# Reshaping a nanobody against a methyltransferase DNA-binding domain

The surface covered by this nanobody was mostly helical, with a row of glutamates running beside aromatic and aliphatic side chains and short loops at the margins. It belonged to a Bacteroidota protein containing a methylated-DNA-[protein]-cysteine S-methyltransferase DNA-binding domain.

Target sequence: MIPRNPTEAQRNFFQEVHEVVRLVPAGRVTTYGAIAHYLGARHGARMVGWAMMAAHTADGYVPAHRVINRNGQLTGRLHFATPTAMQEALEAEGVRVIEDEVQEFKRLFWDPTAELE

Starting nanobody: EVQLVESGGGLVQAGGSLRLSCAASGFTFRRRSMYWYRQAPGKQRVVVASITLLGRTNYSNSVKGRFTISRDNAKNTVYLQMNSLKPEDTAVYYCARLDYGSPSVSMHWGQGTQVTVSS

This is the structural model for those sequences.
């Protein structure tokens, strides 16, 4: 559950996560854990999830649809405008989704630690 | 260990300028947002400016147009250029970075550098 009144430190954390997400290319996906690892937040995948729930109120565009769990599943889909909006956004970028799971996940995975070094 | 070491503070007349520096070590600087905070006597520490890994900046209303935050990733250094200084800018200035603890977050602070603006 995302805090209704996040602290200043929490808002700063959301901004750091959103900056990394903005770098994920169209047609690629990353994970909550990969973002957490890149930022040095070991065991921080849940906190990244909270930041992604705040992505719709961020200052500037955040491609939240490109962030999925470690199993390739669209666990964030219910925070989009409609139940299918996350899948539709991914499919518009050529990413196939079946039963809320990204197909060819290993090929499409974008790890910020590997890609931004 | 994470270290943030501020420098460049001092005594300056109103209307003057100072440039603060913050040397960072012990973490991957280019991946992180950096922050300047200040604490006036008897007041709480408050944010002044921030700069993201992509170079996007943000400023408190009290310093917009007078202060400029910048970073040099090659030198692991963040700067605060302070122009048109006013007596109300008198404070200890702190460089900061987020520290992640699961499930919470907090700020890692430098030791601070004193800025005193005389009228």
């Amino acid at each position: 559950m995302i805090p209704r009144n996040p602290t200043e430190a929490q808002r700063n954390f959301f901004q750091e996560v959103h900056e990394v997400v903005r770098l994920v290319p169209a047609g690629r996906v990353t994970t909550y854990g990969a973002i957490a690892h890149y930022l040095g937040a070991r065991h921080g995948a849940r906190m990244v999830g909270w930041a992604m729930m705040a992505a719709h109120t961020a200052d500037g565009y955040v491609p939240a649809h490109r962030v999925i769990n470690r199993n390739g599943q669209l666990t964030g889909r219910l925070h989009f405008a409609t139940p299918t909006a996350m899948q539709e956004a991914l499919e518009a970028e050529g990413v196939r989704v079946i039963e809320d799971e990204v197909q060819e996940f290993k090929r499409l995975f974008w790890d910020p630690t590997a890609e931004l070094e | 260990e994470v270290q943030l070491v501020e420098s460049g503070g001092g005594l300056v007349q109103a209307g003057g300028s100072l440039r603060l520096s913050c040397a960072a070590s012990g973490f991957t600087f280019r991946r992180r947002s950096m922050y300047w905070y200040r604490q006036a006597p008897g007041k709480q520490r408050v944010v002044v400016a921030s700069i993201t890994l992509l170079g996007r900046t943000n400023y408190s209303n009290s310093v917009k147009g007078r202060f400029t935050i910048s970073r040099d990733n090659a030198k692991n250094t963040v700067y605060l250029q302070m122009n048109s200084l006013k007596p109300e800018d008198t404070a200890v200035y702190y460089c900061a970075r987020l520290d992640y603890g699961s499930p919470s977050v907090s700020m890692h602070w430098g030791q601070g550098t004193q800025v005193t603006v005389s009228s």

Residues are numbered sequentially along each chain, without an antibody numbering scheme. However plausible they seem, all structures and binding outcomes here were computed, and none was measured.

At the start, the binder's first binding loop, CDR1, faced target N12, E16, Y38 and E117. CDR2 gathered around target E19, while CDR3 lay across target A9, F13 and their neighbors. Each round applied changes to the best design so far, called the incumbent.

## Round 1: R31L + L53H

In CDR1, R31 had rested on target Y38, hydrogen-bonded to its backbone and formed a salt bridge with target E117. In CDR2, L53 had lain against target E19. The predicted effect on binding, judged against the incumbent, was a large reduction.

L31 only grazed its former partners, and although H53 hydrogen-bonded to target Y38, binder R32 lost its salt bridge to target E16. The new bond probably could not repay the lost charge pairing. The starting design stayed.

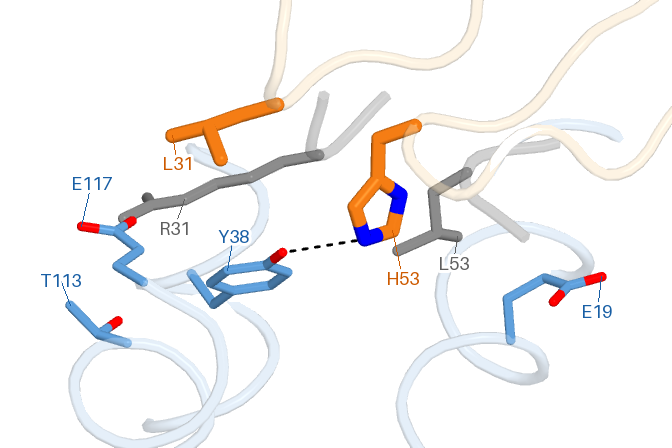
R31L + L53H near target E19, Y38 and E117, with old side chains gray, new ones orange and target residues blue. Here and below, any dashes link polar atoms that lie close in one sampled model; the text goes by what most predictions agree on, which may be fewer bonds.

## Round 2: S102G + S104D

In CDR3, S102 had hydrogen-bonded to the backbone of target H43, and S104 had brushed target M47. Carrying both changes, the modelled complex appeared about as stable as the incumbent, which was retained.

Neither new residue held a steady contact, and binder Y35 lost its hydrogen bond to target E16. The two serines apparently contributed little.

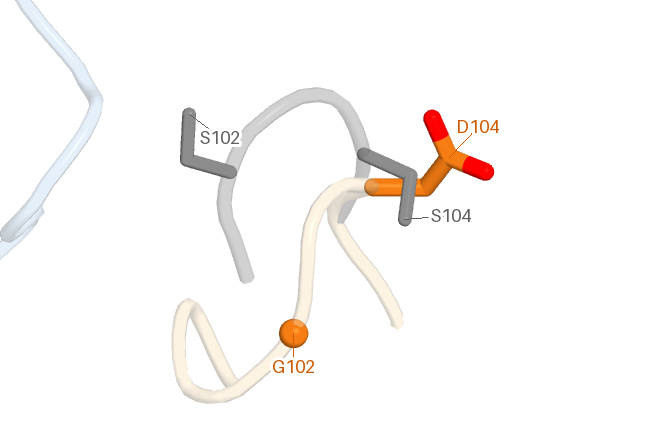
S102G + S104D, with the old binder laid onto the new pose and no target residue near enough to draw.

## Round 3: S33Y + P103F

S33 in CDR1 had sat against target E16, while P103 in CDR3 had skimmed target M47 and W50. The expected effect on affinity was detrimental, and the pair was dropped.

Y33 reached target E16 and E19, but F103 made only glancing contacts. Binder L53 gained contact with target Y38, while binder R31 lost its bridge to target E117. The added bulk may have shifted the loops unfavorably.

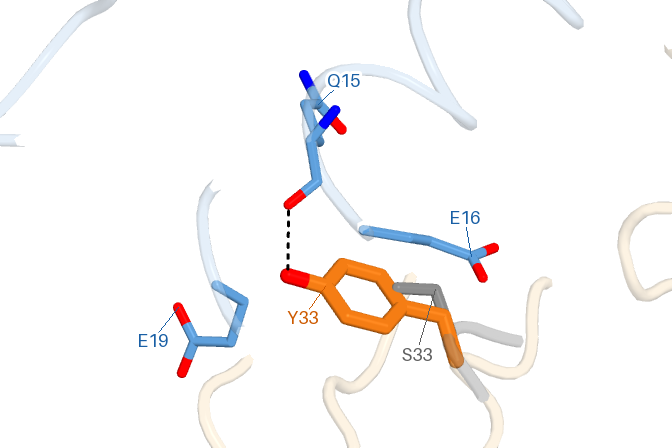
S33Y beside target Q15, E16 and E19.

## Round 4: R32D + L53T

R32 in CDR1 had formed a salt bridge with target E16, and L53 had touched target E19. Compared with the incumbent, the predicted binding outcome was a large loss.

The variant could not be placed reliably on the target and was discarded. An aspartate facing a glutamate would plausibly turn attraction into repulsion, though L53T may have shared the blame.

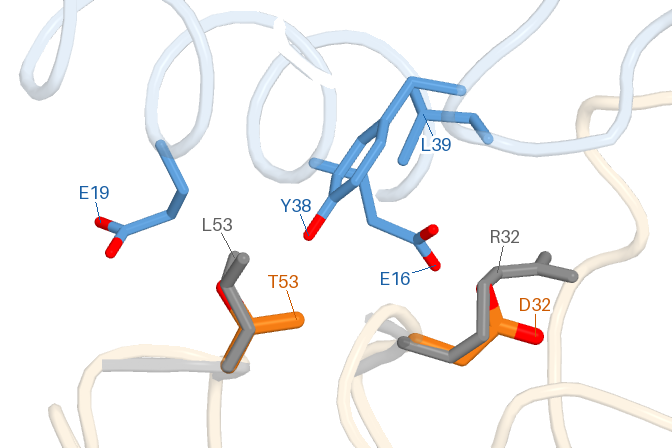
R32D + L53T laid onto the earlier pose, near target E16, E19, Y38 and L39.

## Round 5: R30H + R31M + R32H + S104E

The CDR1 arginines had paired with target glutamates, R30 and R31 with E117 and R32 with E16. Binder S104 had scarcely reached target M47. Together, these changes were predicted to disfavor binding strongly and were not kept.

No dependable pose emerged. Removing three positive charges while adding a negative one probably suited this acidic surface poorly.

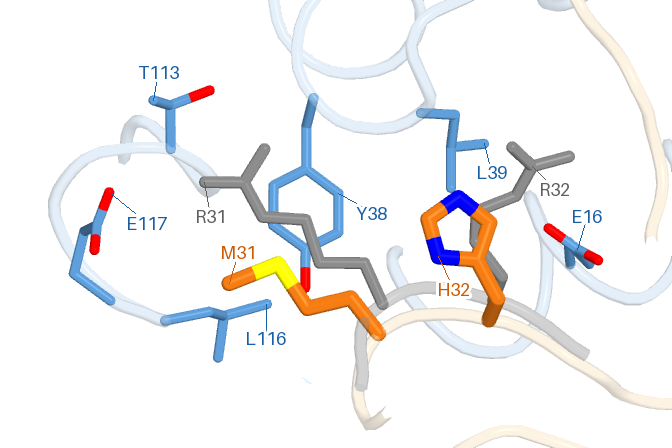
R31M + R32H among target E16, Y38, L39 and E117.

## Round 6: Y100A + V105Q

In CDR3, Y100 had nestled against target F13, L39, G40 and A41 and hydrogen-bonded to target E16. V105 had covered target A9, Q10, F13 and M47. The computed affinity trailed far behind that of the incumbent.

The binding geometry was uncertain. Losing the aromatic ring and making its neighbor polar likely left the patch around target F13 without a nonpolar partner. Both original residues stayed.

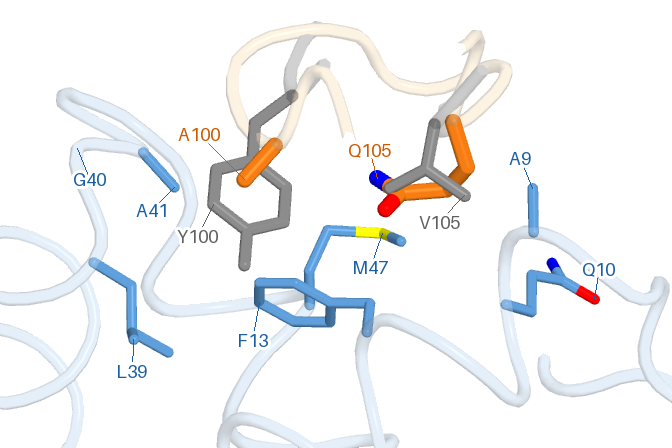
Y100A + V105Q near target A9, F13, L39 and M47.

## Round 7: L98I + S104E

L98 in CDR3 had contacted target A9, N12, F13 and E16, whereas S104 lay at the fringe of target M47. Judged against the incumbent, the predicted effect on binding was roughly neutral, and neither change was adopted.

I98 kept those partners except target A9, and E104 found no lasting contact. Target E16 traded a hydrogen bond with binder Y35 for one with the backbone of binder S33, and binder V105 left target F13. Isoleucine seemed to preserve enough of leucine's bulk.

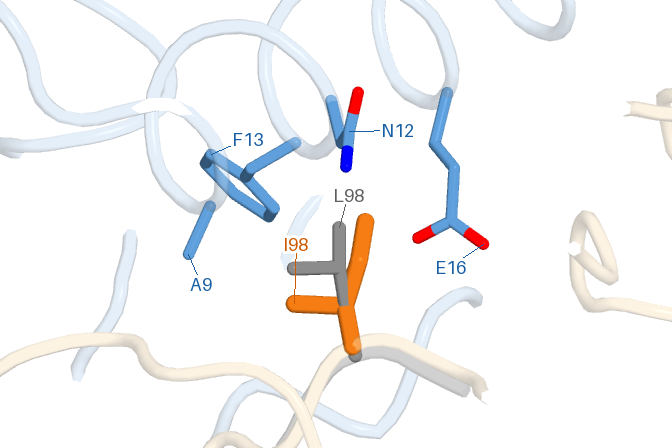
L98I beside target A9, N12, F13 and E16.

## Round 8: R31N + L54F + R56F + V105T

In CDR2, L54 had leaned on target E19 and L23, and R56 had formed a salt bridge with that glutamate. R31 had held target Y38 and E117, and V105 the patch around target F13. With these changes, the modelled complex appeared far less stable than the incumbent.

The variant had no trustworthy pose and was set aside. Losing two arginines may have mattered, but no single cause could be separated.

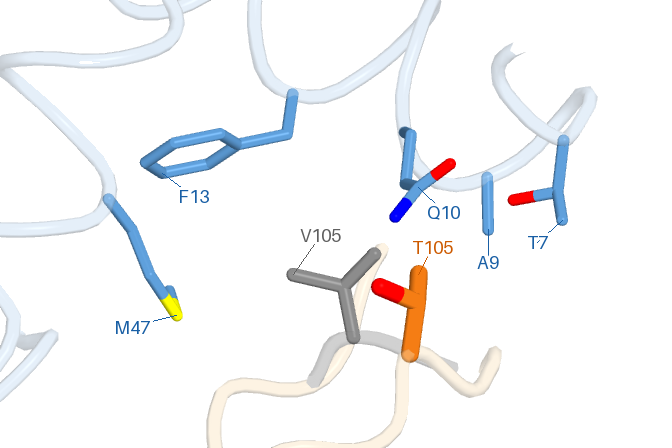
V105T laid onto the earlier pose, near target A9, Q10, F13 and M47.

## Round 9: S33Y + T52S + L54N + S102H

T52 in CDR2 had hydrogen-bonded to target E19, and S102 to the backbone of target H43. S33 had touched target E16, and L54 target E19 and L23. The expected effect on affinity was severely detrimental, so the incumbent stood.

New contacts could not be assigned. S33Y had now appeared in two weaker variants, which suggested crowding without proving it.

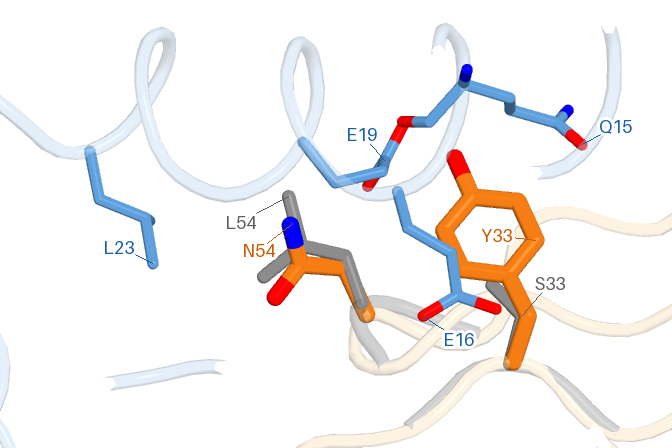
S33Y + L54N laid onto the earlier pose, near target Q15, E16, E19 and L23.

## Round 10: L53F + S106T

L53 had rested on target E19, and S106 in CDR3 had grazed target A9. Against the incumbent, the predicted binding outcome was a wash, and the pair was not carried forward.

F53 extended to target V20, while T106 remained marginal. Binder R32 lost its bridge to target E16 and binder V105 left target Q10, perhaps offsetting the ring's added contact.

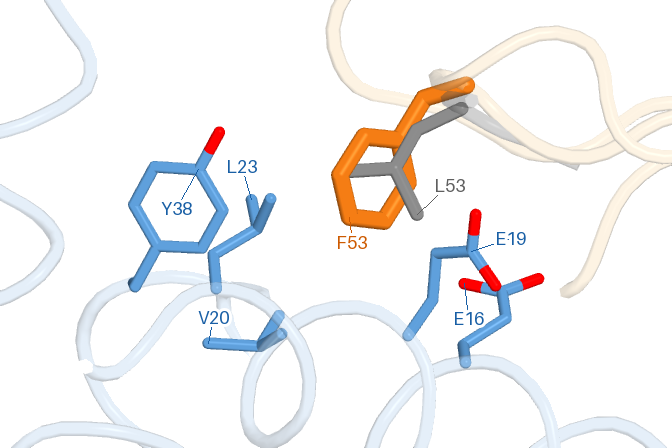
L53F among target E16, E19, V20, L23 and Y38.

## Round 11: S104T + M107W

Both CDR3 residues had made only faint contact, S104 with target M47 and M107 with target N12. The changes were predicted to favor binding, and this variant became the incumbent.

W107 lay against target A9 and N12, and binder Y35 gained a hydrogen bond to the latter, although binder V105 left target Q10. Because T104 held no steady contact, the broad indole ring was the likelier contributor, but it was not tested alone.

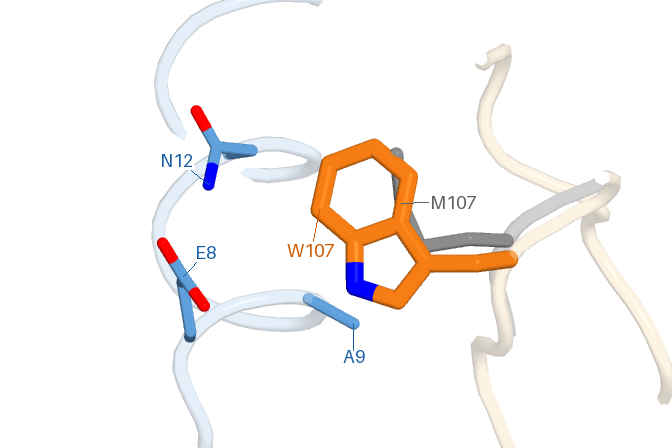
M107W beside target E8, A9 and N12.

## Round 12: R31K + L98V

In the new incumbent, R31 had lain on target Y38 and bonded to its backbone, while L98 had spanned target A9, N12, F13 and E16. The predicted affinity fell far short of the incumbent's, and the pair was rejected.

K31 lost the backbone bond, V98 reached only target N12, and binder Y35 lost its bond to target E16. Binder V105 and W107 gained contacts, apparently too little to compensate. Both changes were conservative, which suggested that reach mattered at one or both positions.

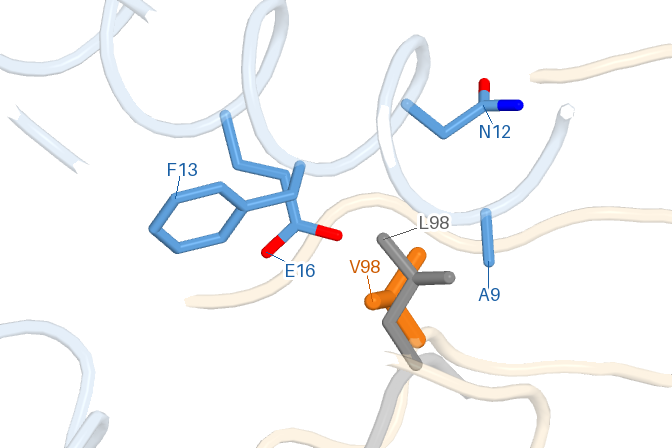
L98V beside target A9, N12, F13 and E16.

## Round 13: L54I + R56F

L54 had touched target E19 and L23. R56 had paired with target E19 despite lying near the like charge of target R22. Relative to the incumbent, the computed effect on binding was a reduction, and the variant was dropped.

I54 kept only target L23, and F56 merely brushed target E19. Hydrogen bonds from binder T52 to target E19 and binder Y35 to target N12 also vanished. A looser hold on the glutamate probably outweighed any relief from repulsion.

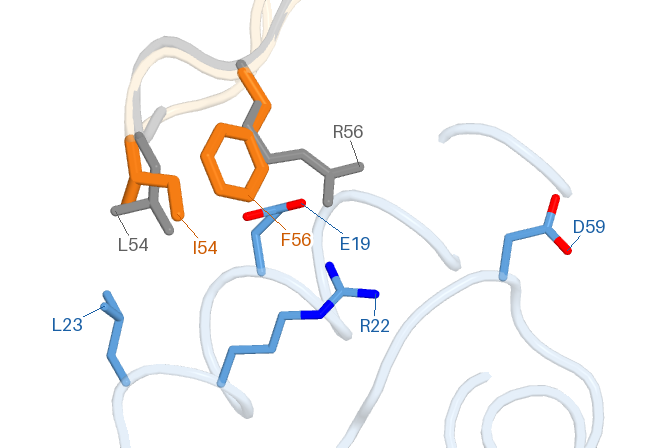
L54I + R56F near target E19, R22 and L23.

## Round 14: S33G + L54S + L98I + W107M

These binder residues had lined one target helix: W107 and L98 near its A9 and N12, S33 at its E16, and L54 at its E19 and L23. Carrying the changes, the modelled complex appeared much less stable than the incumbent, which remained.

No clear pose was found. Since L98I had been tolerated earlier, trimming the other three side chains seemed the likelier cause.

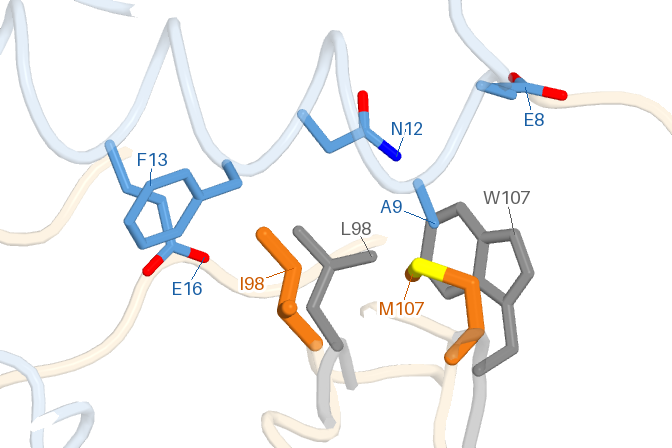
L98I + W107M near target A9, N12, F13 and E16.

## Round 15: S33N + Y35F + R56F + Y100R

Y35 in CDR1 and Y100 had both hydrogen-bonded to target E16, which S33 also touched, and R56 had bridged to target E19. The expected effect on affinity was strongly detrimental, and nothing was kept.

The pose was unresolved. Although arginine might suit an acidic site, position 100 also faced nonpolar target F13 and L39. That mismatch and the removal of several glutamate partners were plausible causes.

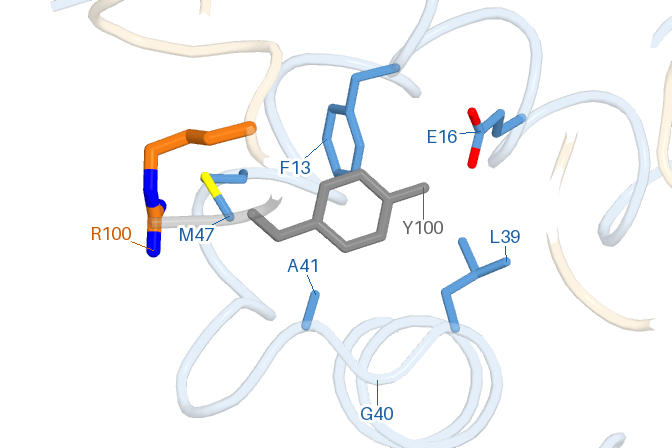
Y100R laid onto the earlier pose, near target F13, E16, L39 and A41.

## Round 16: R31W + L54Y + R56K + L98H

R31 had engaged target Y38, L54 and R56 had flanked target E19, and L98 had sat against target F13 and its neighbors. With the incumbent as the comparison, the predicted outcome was a heavy loss.

This discarded variant gave no reliable contacts to explain the result. Three new rings may have been hard to accommodate.

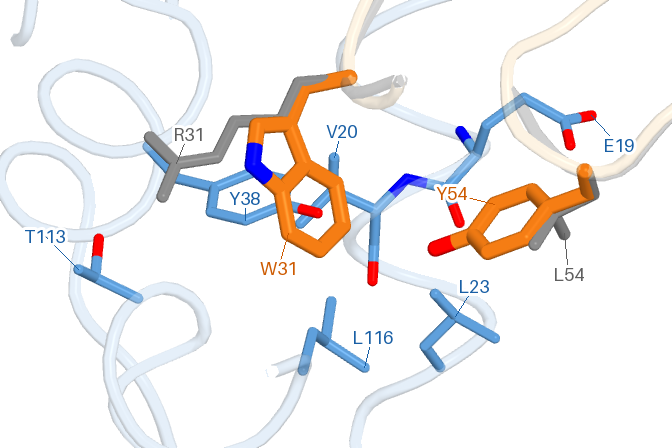
R31W + L54Y laid onto the earlier pose, near target E19, L23, Y38 and L116.

## Round 17: R31W + S33R + L53N + L98Q

R31 had met target Y38, S33 target E16, L53 target E19, and L98 the helix around target F13. These changes within the binding loops were predicted to disfavor binding greatly, leaving the incumbent in place.

No convincing arrangement emerged. Exchanging two leucines for amides probably sacrificed nonpolar contact, while the larger CDR1 residues may have crowded the interface.

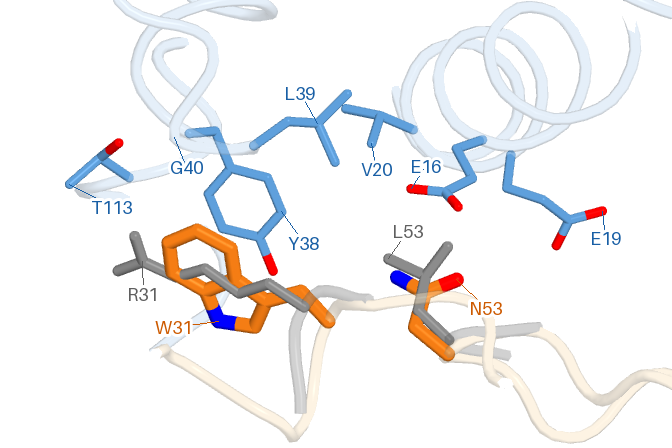
R31W + L53N laid onto the earlier pose, near target E16, E19, V20 and Y38.

## Round 18: L53H + L54K + P103F + W107K

The CDR2 leucines had covered target E19, P103 had skimmed target M47 and W50, and W107 had rested on target A9 and N12. The computed affinity trailed the incumbent's by a wide margin, and the set was abandoned.

The binder's placement was uncertain. Added positive charge apparently could not substitute for nonpolar surface, even against an acidic site.

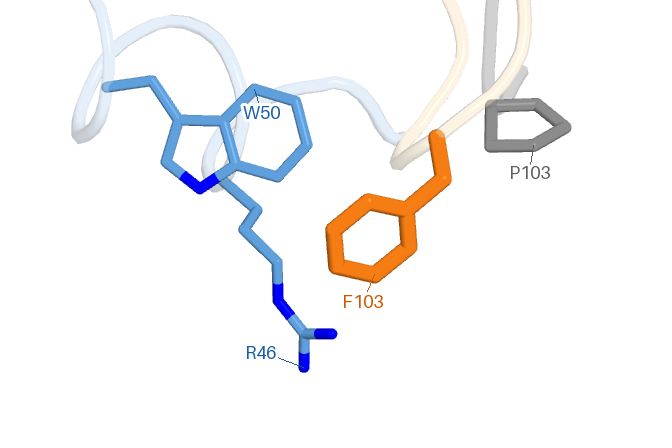
P103F beside target R46 and W50.

## Round 19: S33A + L53F + L54I + P103D

S33 had touched target E16, both leucines target E19, and L54 also target L23. P103 had made only slight contact with target M47 and W50. Judged against the incumbent, the predicted effect on binding was an improvement, and all four changes were kept.

A33 stayed on target E16, while F53 spread across target E19, V20, L23 and L116. I54 retained target E19, and D103 settled against target W50. Binder R32 gained contact with target L39, though binder Y35 lost its bond to target N12. Broader nonpolar contact may have helped, but L53F had appeared in a neutral variant and L54I in a weaker one, so the credit belonged to the combination.

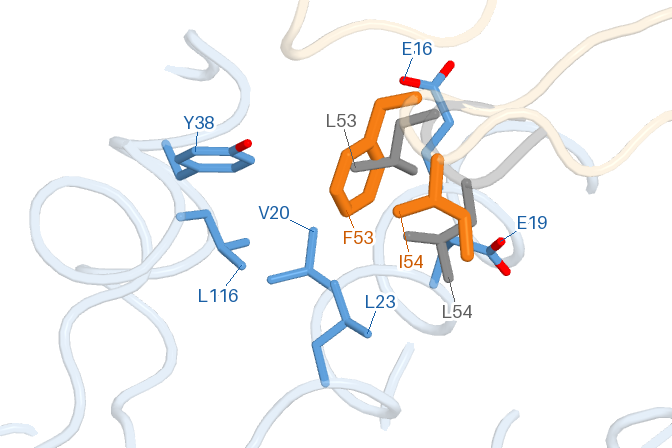
L53F + L54I among target E19, V20, L23 and L116.

## The resulting design and the target's preferences

The best design overall came from round 19 and carried S33A + L53F + L54I + P103D + S104T + M107W. It was predicted to bind far better than the starting nanobody, with a confidently modelled interface.

Final nanobody: EVQLVESGGGLVQAGGSLRLSCAASGFTFRRRAMYWYRQAPGKQRVVVASITFIGRTNYSNSVKGRFTISRDNAKNTVYLQMNSLKPEDTAVYYCARLDYGSDTVSWHWGQGTQVTVSS

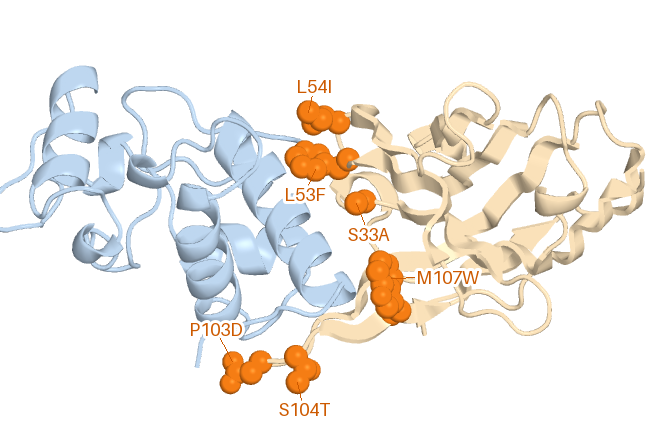
The whole final complex, with the target pale blue, the binder pale orange and side chains that differ from the start as orange spheres.

The predictions favored a binder that gave the target's glutamates charged or hydrogen-bonding partners. Target E16 was met by binder R32, Y35 and Y100, target E19 by binder T52 and R56, target E117 by binder R30, and target E8 by Y37 of the binder's framework. Arginine was also favored at binder position 31, against target Y38.

Beside these polar contacts, the predictions favored close nonpolar fit. Binder L98, Y100 and V105 covered target F13, with isoleucine tolerated at 98. The best combination also had a small residue at binder position 33, an aliphatic one at 54 and aromatic rings at 53 and 107. Acidic residues were accommodated at 103 and 104, on the edge of the interface.

The predictions disfavored variants that removed the arginines, put bulk at 33, shortened 98, or made the nonpolar contacts polar. Because changes always came in groups, these preferences for individual positions remained inferences.